Computed mutations of a 67-residue minibinder against the bacterial plasmid pRiA4b ORF-3 family protein

A phenylalanine held in a loop, with an aspartate just before it and another two positions after it, is the most distinctive feature of the site studied here on the plasmid pRiA4b ORF-3 family protein. Around it lie further aromatic and aliphatic side chains, several glutamates and aspartates, and a neighboring histidine. Such a surface offers a binder two kinds of partner: greasy patches to pack against and negative charges to pair with. The chain shown may be one domain of the full protein.

Target sequence: MKNIYQLKVVLNGVKPPIWRRILVPSDIELGSLHLVLQLVMGWTNSHLHQFISGRTFYGIKDDEFSFGLEVKDENKYTLNKLLESEKETIVYEYDFGDSWEHKIILEKILPYEKDKKLPLCIKGKRACPPEDCGGIWGYQELLNTLSDPENPEYEEMLEWLGGGFDPEAFDIAETNEQLSAYFR

Starting binder sequence: MIPPYKENSELYALRLGFEALFFAKKYKEEGEPYREKAIRYLQKLKYYSKGNKSVKEIIEYIEELLK

In the target's numbering the phenylalanine is F96, and its acidic neighbors are D95 and D98. The binder is a small helical protein with a short loop leading into helix 1. Structures and binding outcomes alike are computed from modeled interfaces, not measured, so whether any of these designs really binds is unknown. For the starting design, the model does not settle on a trustworthy placement against the target. Each mutant below is compared with the parent sequence, meaning the best design up to that point.

1. The first mutation is K6→H, in the loop before helix 1. Carrying K6→H, the binder is predicted to form an interaction with the target that matches that of the parent sequence, which is kept. Lysine is long and positively charged, while histidine is shorter and largely neutral at ordinary pH. Neither version has a reliably placed pose, so the contacts cannot say why the swap makes no difference.

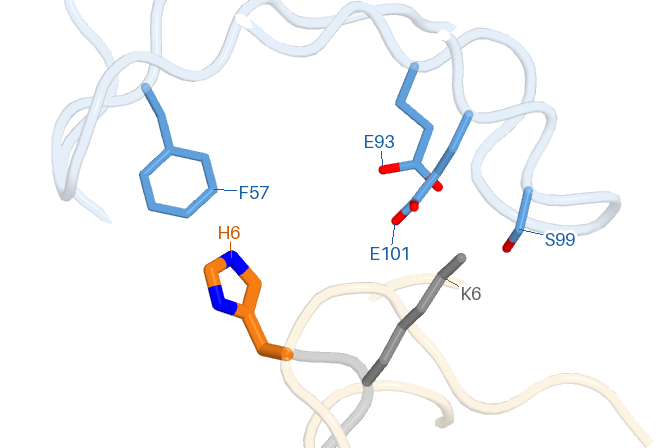
Close-up of K6→H near target residues F57, E93, S99 and E101, with the old side chain in gray, the new one in orange and the target's residues in blue. Here and below, any dashes link polar atoms that lie close in one sampled model; the discussion ignores those that don't recur across predictions.

2. The same loop position now takes K6→L. Predicted binding after K6→L is the same, and the parent sequence stands. Leucine gives up the positive charge for a purely hydrophobic side chain, and in the model it makes only a glancing contact with target S99. Because the parent's lysine has no dependable placement to compare with, the contacts leave this result unexplained.

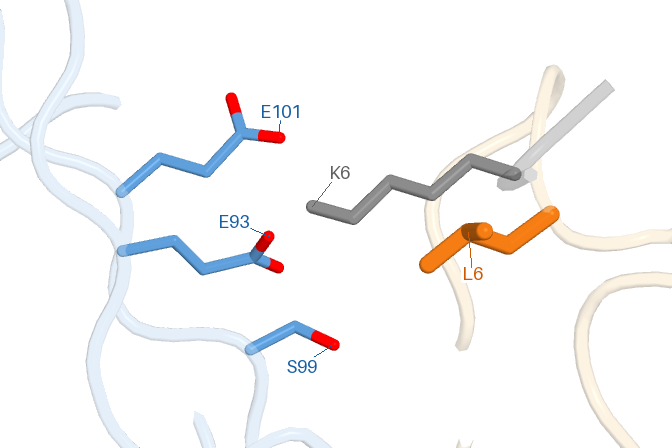
Close-up of K6→L near target residues E93, S99 and E101.

3. This mutant combines R15→Y and F18→I, both in helix 1. As long as the pair is included, the binder is expected to underperform the parent sequence, so neither mutation is carried forward. The first replaces a positive charge with an aromatic ring, and the second replaces a ring with a smaller, branched aliphatic side chain. No trustworthy contacts exist before or after, and the two mutations are not separated, so the cause remains open.

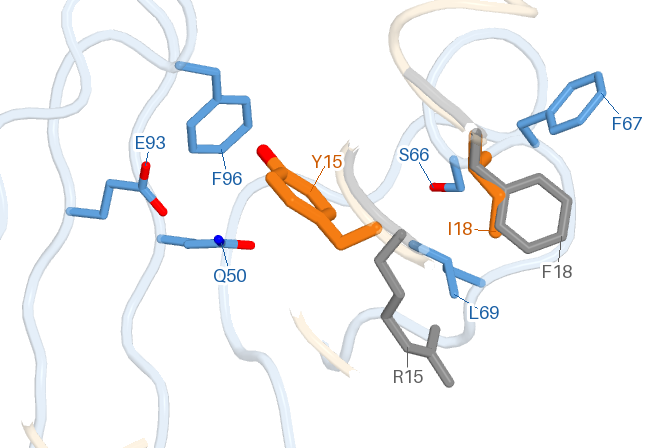
Close-up of R15→Y and F18→I, with the old binder laid onto the new pose, near target residues Q50, S66, F67, L69, E93 and F96.

4. Position 18 is changed alone, by F18→N. Carrying F18→N, the binder is predicted to form an interaction that matches that of the parent sequence, which is retained. Asparagine is small and polar where phenylalanine is large and hydrophobic. Even so drastic a change has no visible effect here, but neither pose is dependable, so this says little about what the position does in a well-placed complex.

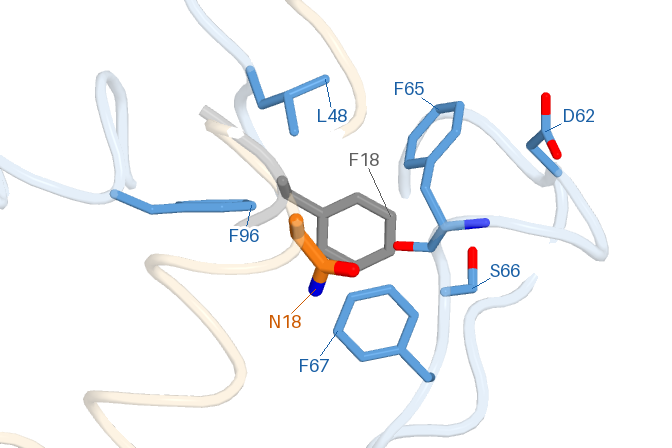
Close-up of F18→N near target residues L48, D62, F65, S66, F67 and F96.

5. Two separate sites change together: P3→S in the leading loop and E19→S in helix 1. Predicted binding after P3→S and E19→S is stronger, and the double mutant becomes the parent sequence. S3 makes no lasting contact with the target, while S19 only grazes target L48 and F96. These touches are too slight to account for the gain, and the credit cannot be divided between the two mutations.

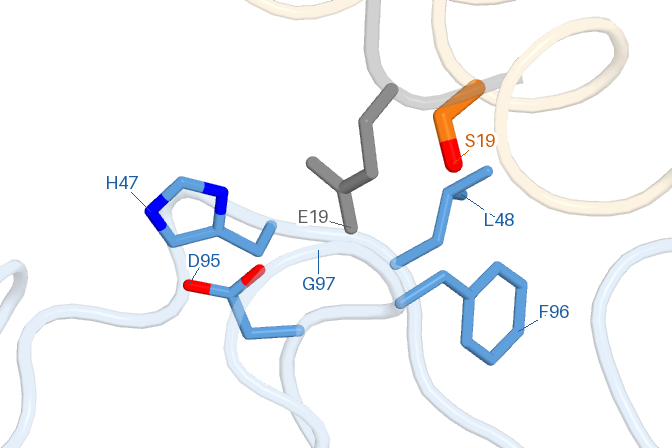
Close-up of E19→S near target residues H47, L48, D95, F96 and G97.

6. Helix 1 now receives R15→S with F18→D. As long as both are included, the binder is expected to underperform the parent sequence by a wide margin, so the parent is kept. In the parent, R15 forms a salt bridge with target E93 and lies against target F96, while F18 packs against target L48, D62 and F67. The mutant has no reliable placement. A likely reason is that serine cannot replace arginine's charge or reach, while aspartate puts a negative charge where a ring had packed, close to the target's own D62. The share of each mutation is unknown.

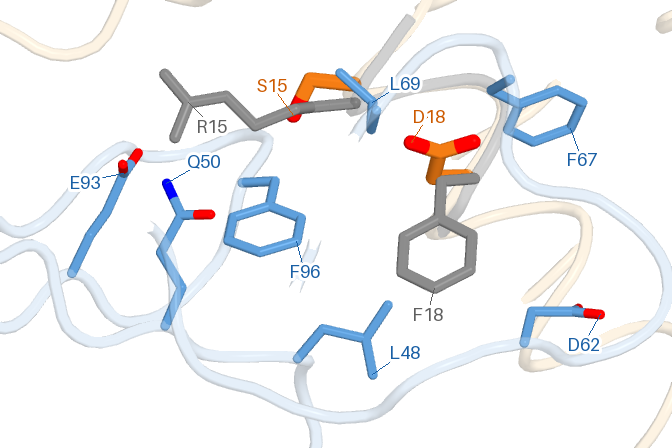
Close-up of F18→D and R15→S, with the variant laid onto the earlier design's pose, near target residues L48, Q50, D62, F67, L69, E93 and F96.

7. The next mutation is F22→M, also in helix 1. Carrying F22→M, the binder is predicted to form an interaction that is weaker than that of the parent sequence, which remains in place. The parent's F22 packs against target L48 and I60, and with methionine the model loses its confident pose. Methionine is still hydrophobic but has no ring, so the loss may reflect a need for a broad aromatic surface here.

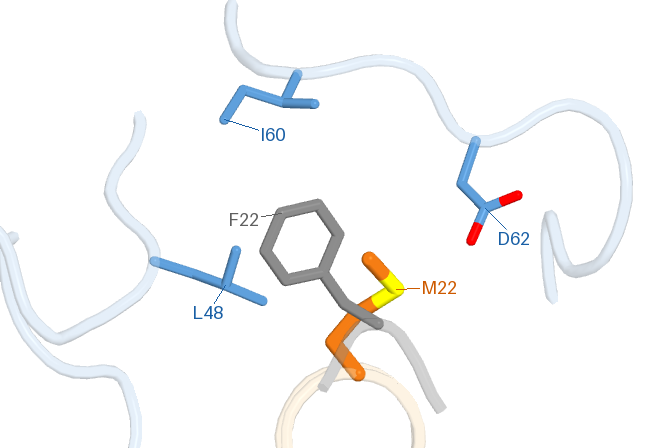
Close-up of F22→M near target residues L48, I60 and D62.

8. This mutant pairs S19→I in helix 1 with K44→R in helix 2. Predicted binding after S19→I and K44→R is far weaker, and the parent sequence is kept. Before the change, S19 brushes target L48 and F96, and K44 forms a salt bridge with target D98. Afterward neither position has a dependable contact. Arginine keeps the positive charge, so loss of charge cannot be the explanation at position 44, and the contacts do not show which mutation does the harm.

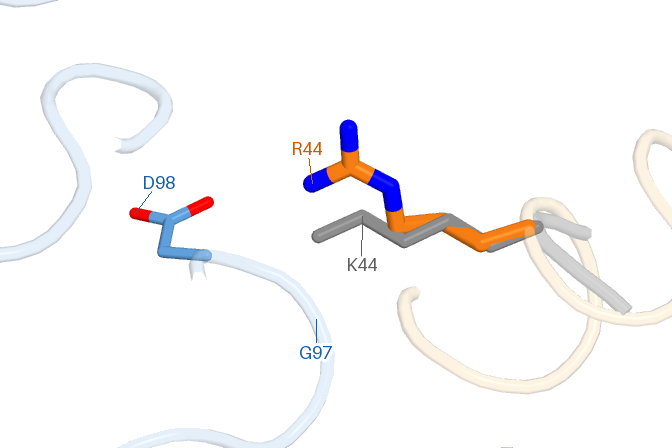
Close-up of K44→R, with the variant laid onto the earlier design's pose, near target residues G97 and D98.

9. Helix 1 is changed at a single position, L21→Y. As long as L21→Y is included, the binder is expected to outbind the parent sequence, and the mutation is carried forward. L21 packs against target F65 alone. Y21 keeps that packing, adds target F67 and forms a hydrogen bond with target E64. The binder's R15 and F18 also come to rest on target L69. Tyrosine probably suits the spot because its ring can lie on the aromatic patch while its hydroxyl satisfies the nearby acid.

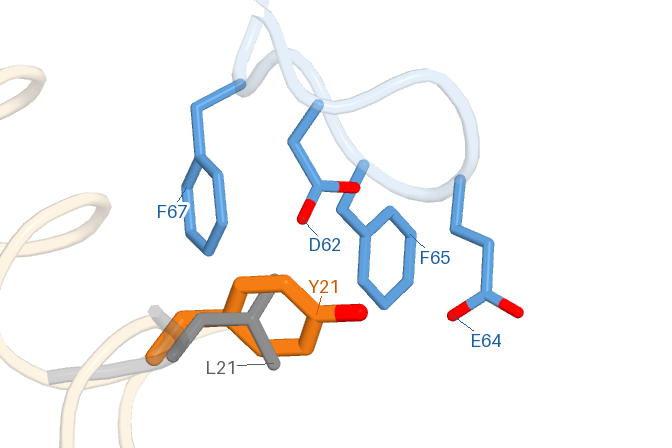
Close-up of L21→Y near target residues D62, E64, F65 and F67.

10. Positions 15 and 18 change together again, as R15→Y and F18→L. Carrying both, the binder is predicted to form an interaction that is much weaker than that of the parent sequence, which stays as it was. The parent's R15 packs against target Q50, L69 and F96 and pairs with target E93, while F18 covers target L48, D62, F67 and L69. The mutant has no trustworthy pose. Loss of the arginine's charge, of the phenylalanine's ring, or of both could be responsible; this pair cannot tell them apart.

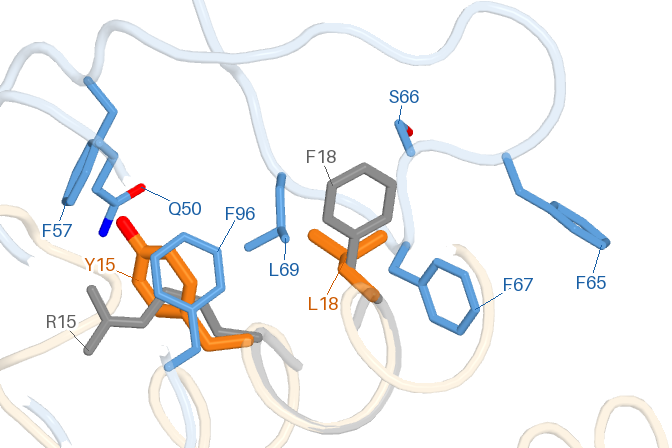
Close-up of F18→L and R15→Y, with the variant laid onto the earlier design's pose, near target residues Q50, F57, F65, S66, F67, L69 and F96.

11. The mutation is F23→L, in helix 1. Predicted binding after F23→L is stronger, and the mutant becomes the parent sequence. F23 makes only fleeting contact with target S46 and H47, whereas L23 packs properly against H47. Nearby, F22 also reaches H47, Y34 packs against target S46, and K37 gains a salt bridge with target D132. In exchange, Y12 loses a hydrogen bond to the backbone of target G97, K37 loses one to the backbone of S46, and L14 leaves target L69. The smaller leucine may simply fit better beside the histidine.

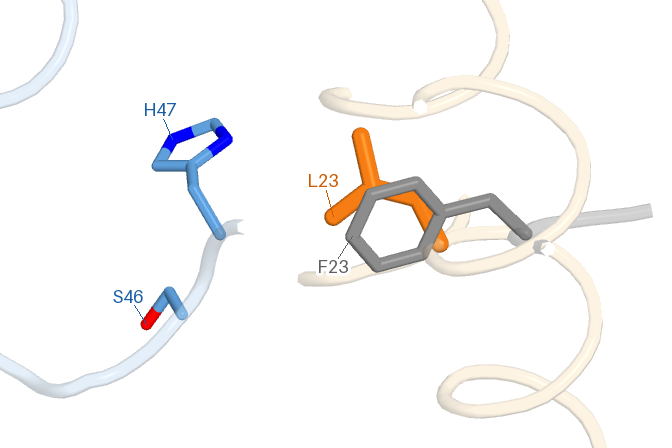
Close-up of F23→L near target residues S46 and H47.

12. Two helix 1 positions change, R15→Y and S19→E. As long as both are included, the binder is expected to outbind the parent sequence, so both are kept; E19 restores the residue of the starting design. R15 had a salt bridge with target E93 and packed against target F96. Y15 gives up the salt bridge but hydrogen-bonds to target Q50 and packs against Q50, L69 and F96. S19 had made only light contacts, while E19 hydrogen-bonds to target H47 and to the backbone of target L48 and F96, and packs against H47, D95 and F96. The added contacts probably outweigh both the lost salt bridge and the unfavorable closeness of E19 to D95, but the gain belongs to the pair.

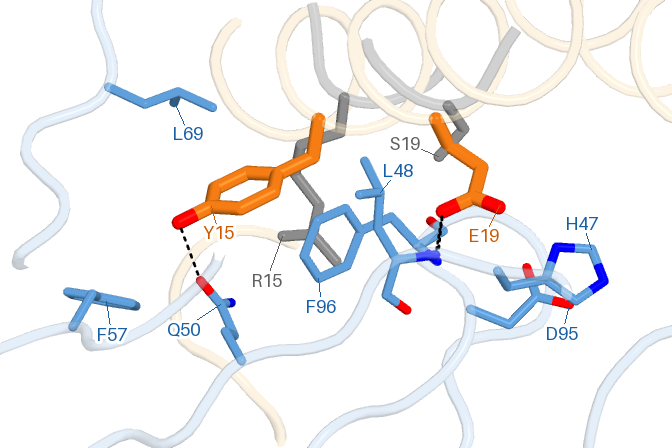
Close-up of R15→Y and S19→E near target residues H47, L48, Q50, F57, L69, D95 and F96.

13. In helix 2, the mutation is K44→L. Carrying K44→L, the binder is predicted to form an interaction that is weaker than that of the parent sequence, which is retained. K44 touches target G97 only lightly, and L44 holds no lasting contact at all. A new salt bridge from the binder's K6 to target E93, and packing of E19 on target L48, do not make up the difference. Leucine's lack of charge is a plausible drawback beside a loop that carries D95 and D98.

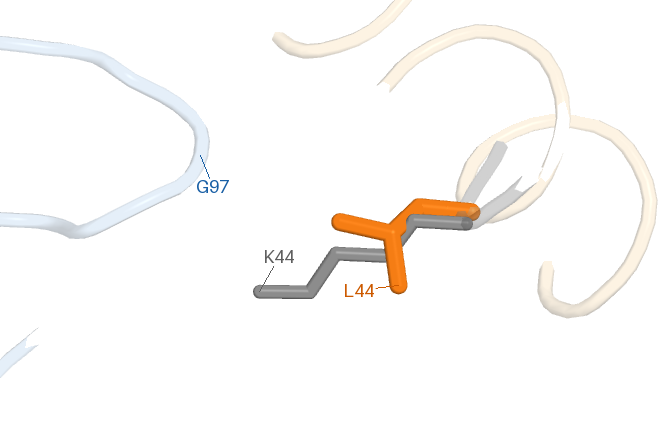
Close-up of K44→L near target residue G97.

14. Helix 3 is changed by Y61→K. Predicted binding after Y61→K is stronger, and the mutant becomes the parent sequence. Y61 packs against target F65, while K61 packs against target F67 instead. Elsewhere, K6 forms salt bridges with target E93 and E101, and the backbone of I2 hydrogen-bonds to E101. Some contacts disappear: Y12 with the backbone of target G97, F18 with F67, and Y21 with target D62. Since K61 itself forms no salt bridge, the improvement may owe more to the new charge pairs in the loop than to the mutated side chain.

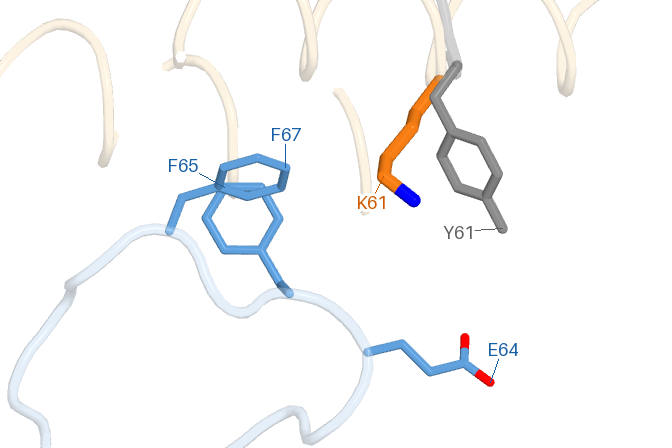
Close-up of Y61→K near target residues E64, F65 and F67.

15. The mutation F22→Y adds a hydroxyl to a helix 1 ring. As long as F22→Y is included, the binder is expected to track the parent sequence closely, and the parent is kept. Both F22 and Y22 pack against target H47 and L48, which fits an unchanged result: the ring is preserved and the hydroxyl finds no partner. Contacts of I2 with target N12 and E101, and of Y15 with target F57, are lost without a clear predicted cost.

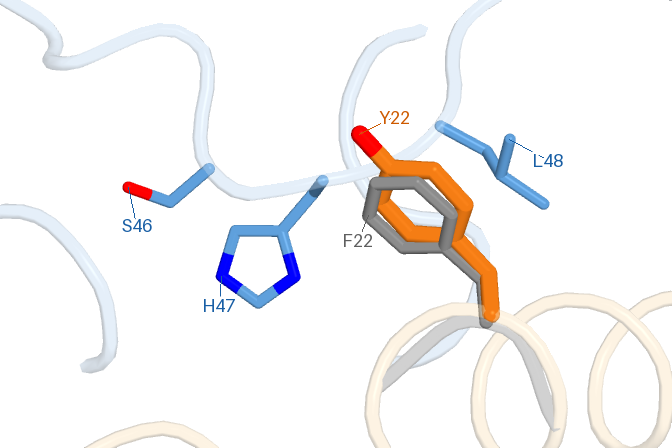
Close-up of F22→Y near target residues S46, H47 and L48.

16. Position 44 takes an aromatic residue, K44→F. Carrying K44→F, the binder is predicted to form an interaction that is weaker than that of the parent sequence, which remains unchanged. K44 hydrogen-bonds to the backbone of target G97, while F44 makes no lasting contact. I2 also loses its contacts with target N12 and E101, although Y34 gains a hydrogen bond to target S46. Phenylalanine can supply neither the charge nor the hydrogen bond of lysine, which probably explains the loss.

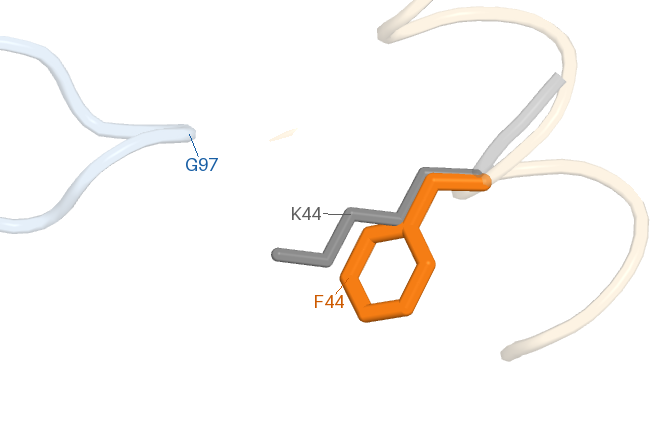
Close-up of K44→F near target residue G97.

17. This mutant joins F22→Y in helix 1 with Y34→F in helix 2. Predicted binding after F22→Y and Y34→F is the same, and the parent sequence stands. Y22 packs against target H47 and L48 just as F22 does. Y34 only skims target S46, while F34 packs against it, but Y5 loses its packing on target I52. These modest shifts are consistent with an even result.

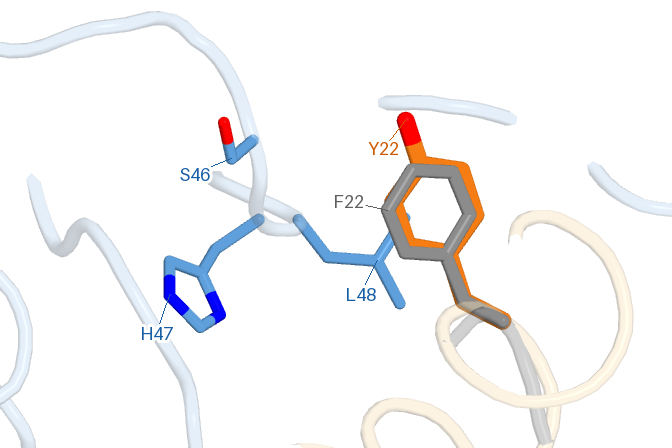
Close-up of F22→Y near target residues S46, H47 and L48.

The best design overall is the Y61→K mutant, which differs from the start by P3→S, R15→Y, L21→Y, F23→L and Y61→K. Its predicted binding is far stronger than that of the starting design, and its modeled interface is a confident one.

Final binder sequence: MISPYKENSELYALYLGFEAYFLAKKYKEEGEPYREKAIRYLQKLKYYSKGNKSVKEIIEKIEELLK

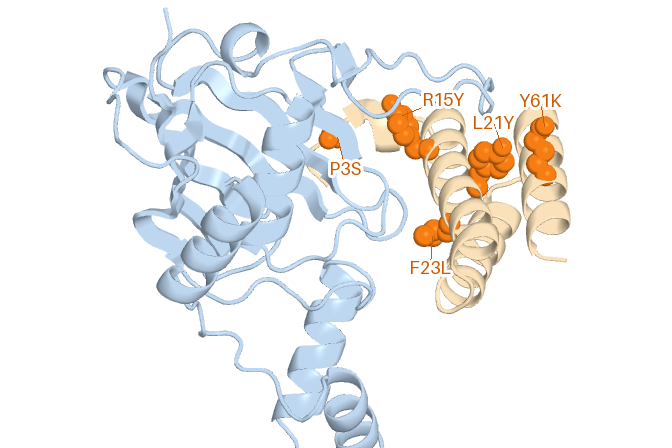
The whole final complex, with the target in pale blue, the binder in pale orange, and the side chains that differ from the start shown as orange spheres.

The predictions favor a binder that lays the hydrophobic face of helix 1 on the target's greasy patch and surrounds it with polar and charged groups. At position 22 an aromatic ring is favored: tyrosine equals phenylalanine, while methionine is weaker. Position 21 favors tyrosine over leucine, combining packing on target F65 with a hydrogen bond to E64. Position 23 favors leucine over phenylalanine, beside target H47. F18 packs against target L48, D62, F65 and L69 and is best kept, though with some doubt: its costly replacements all came with changes at position 15, and asparagine alone was neutral before a confident pose existed.

Y15 and E19 do well together, reaching target Q50, H47 and F96, but their separate worth is untested. Y15 appeared in weaker designs when F18 was also replaced.

The target's acids call for positive charge around the rim. In the final model, K6 pairs with target E93 and E101, K25 with D62 and E64, K37 with D132, and R40 with D98. K6 was mutated only before a confident pose existed, so its value in the final complex is an inference. Lysine is the safest choice at position 44, where leucine and phenylalanine are each predicted to weaken binding; arginine was tried only alongside S19→I. Lysine is also favored over tyrosine at position 61.

What the predictions advise against is a hydrophobic side chain at position 44, a ringless one at position 22, and, more tentatively, an acidic one at position 18, near target D62.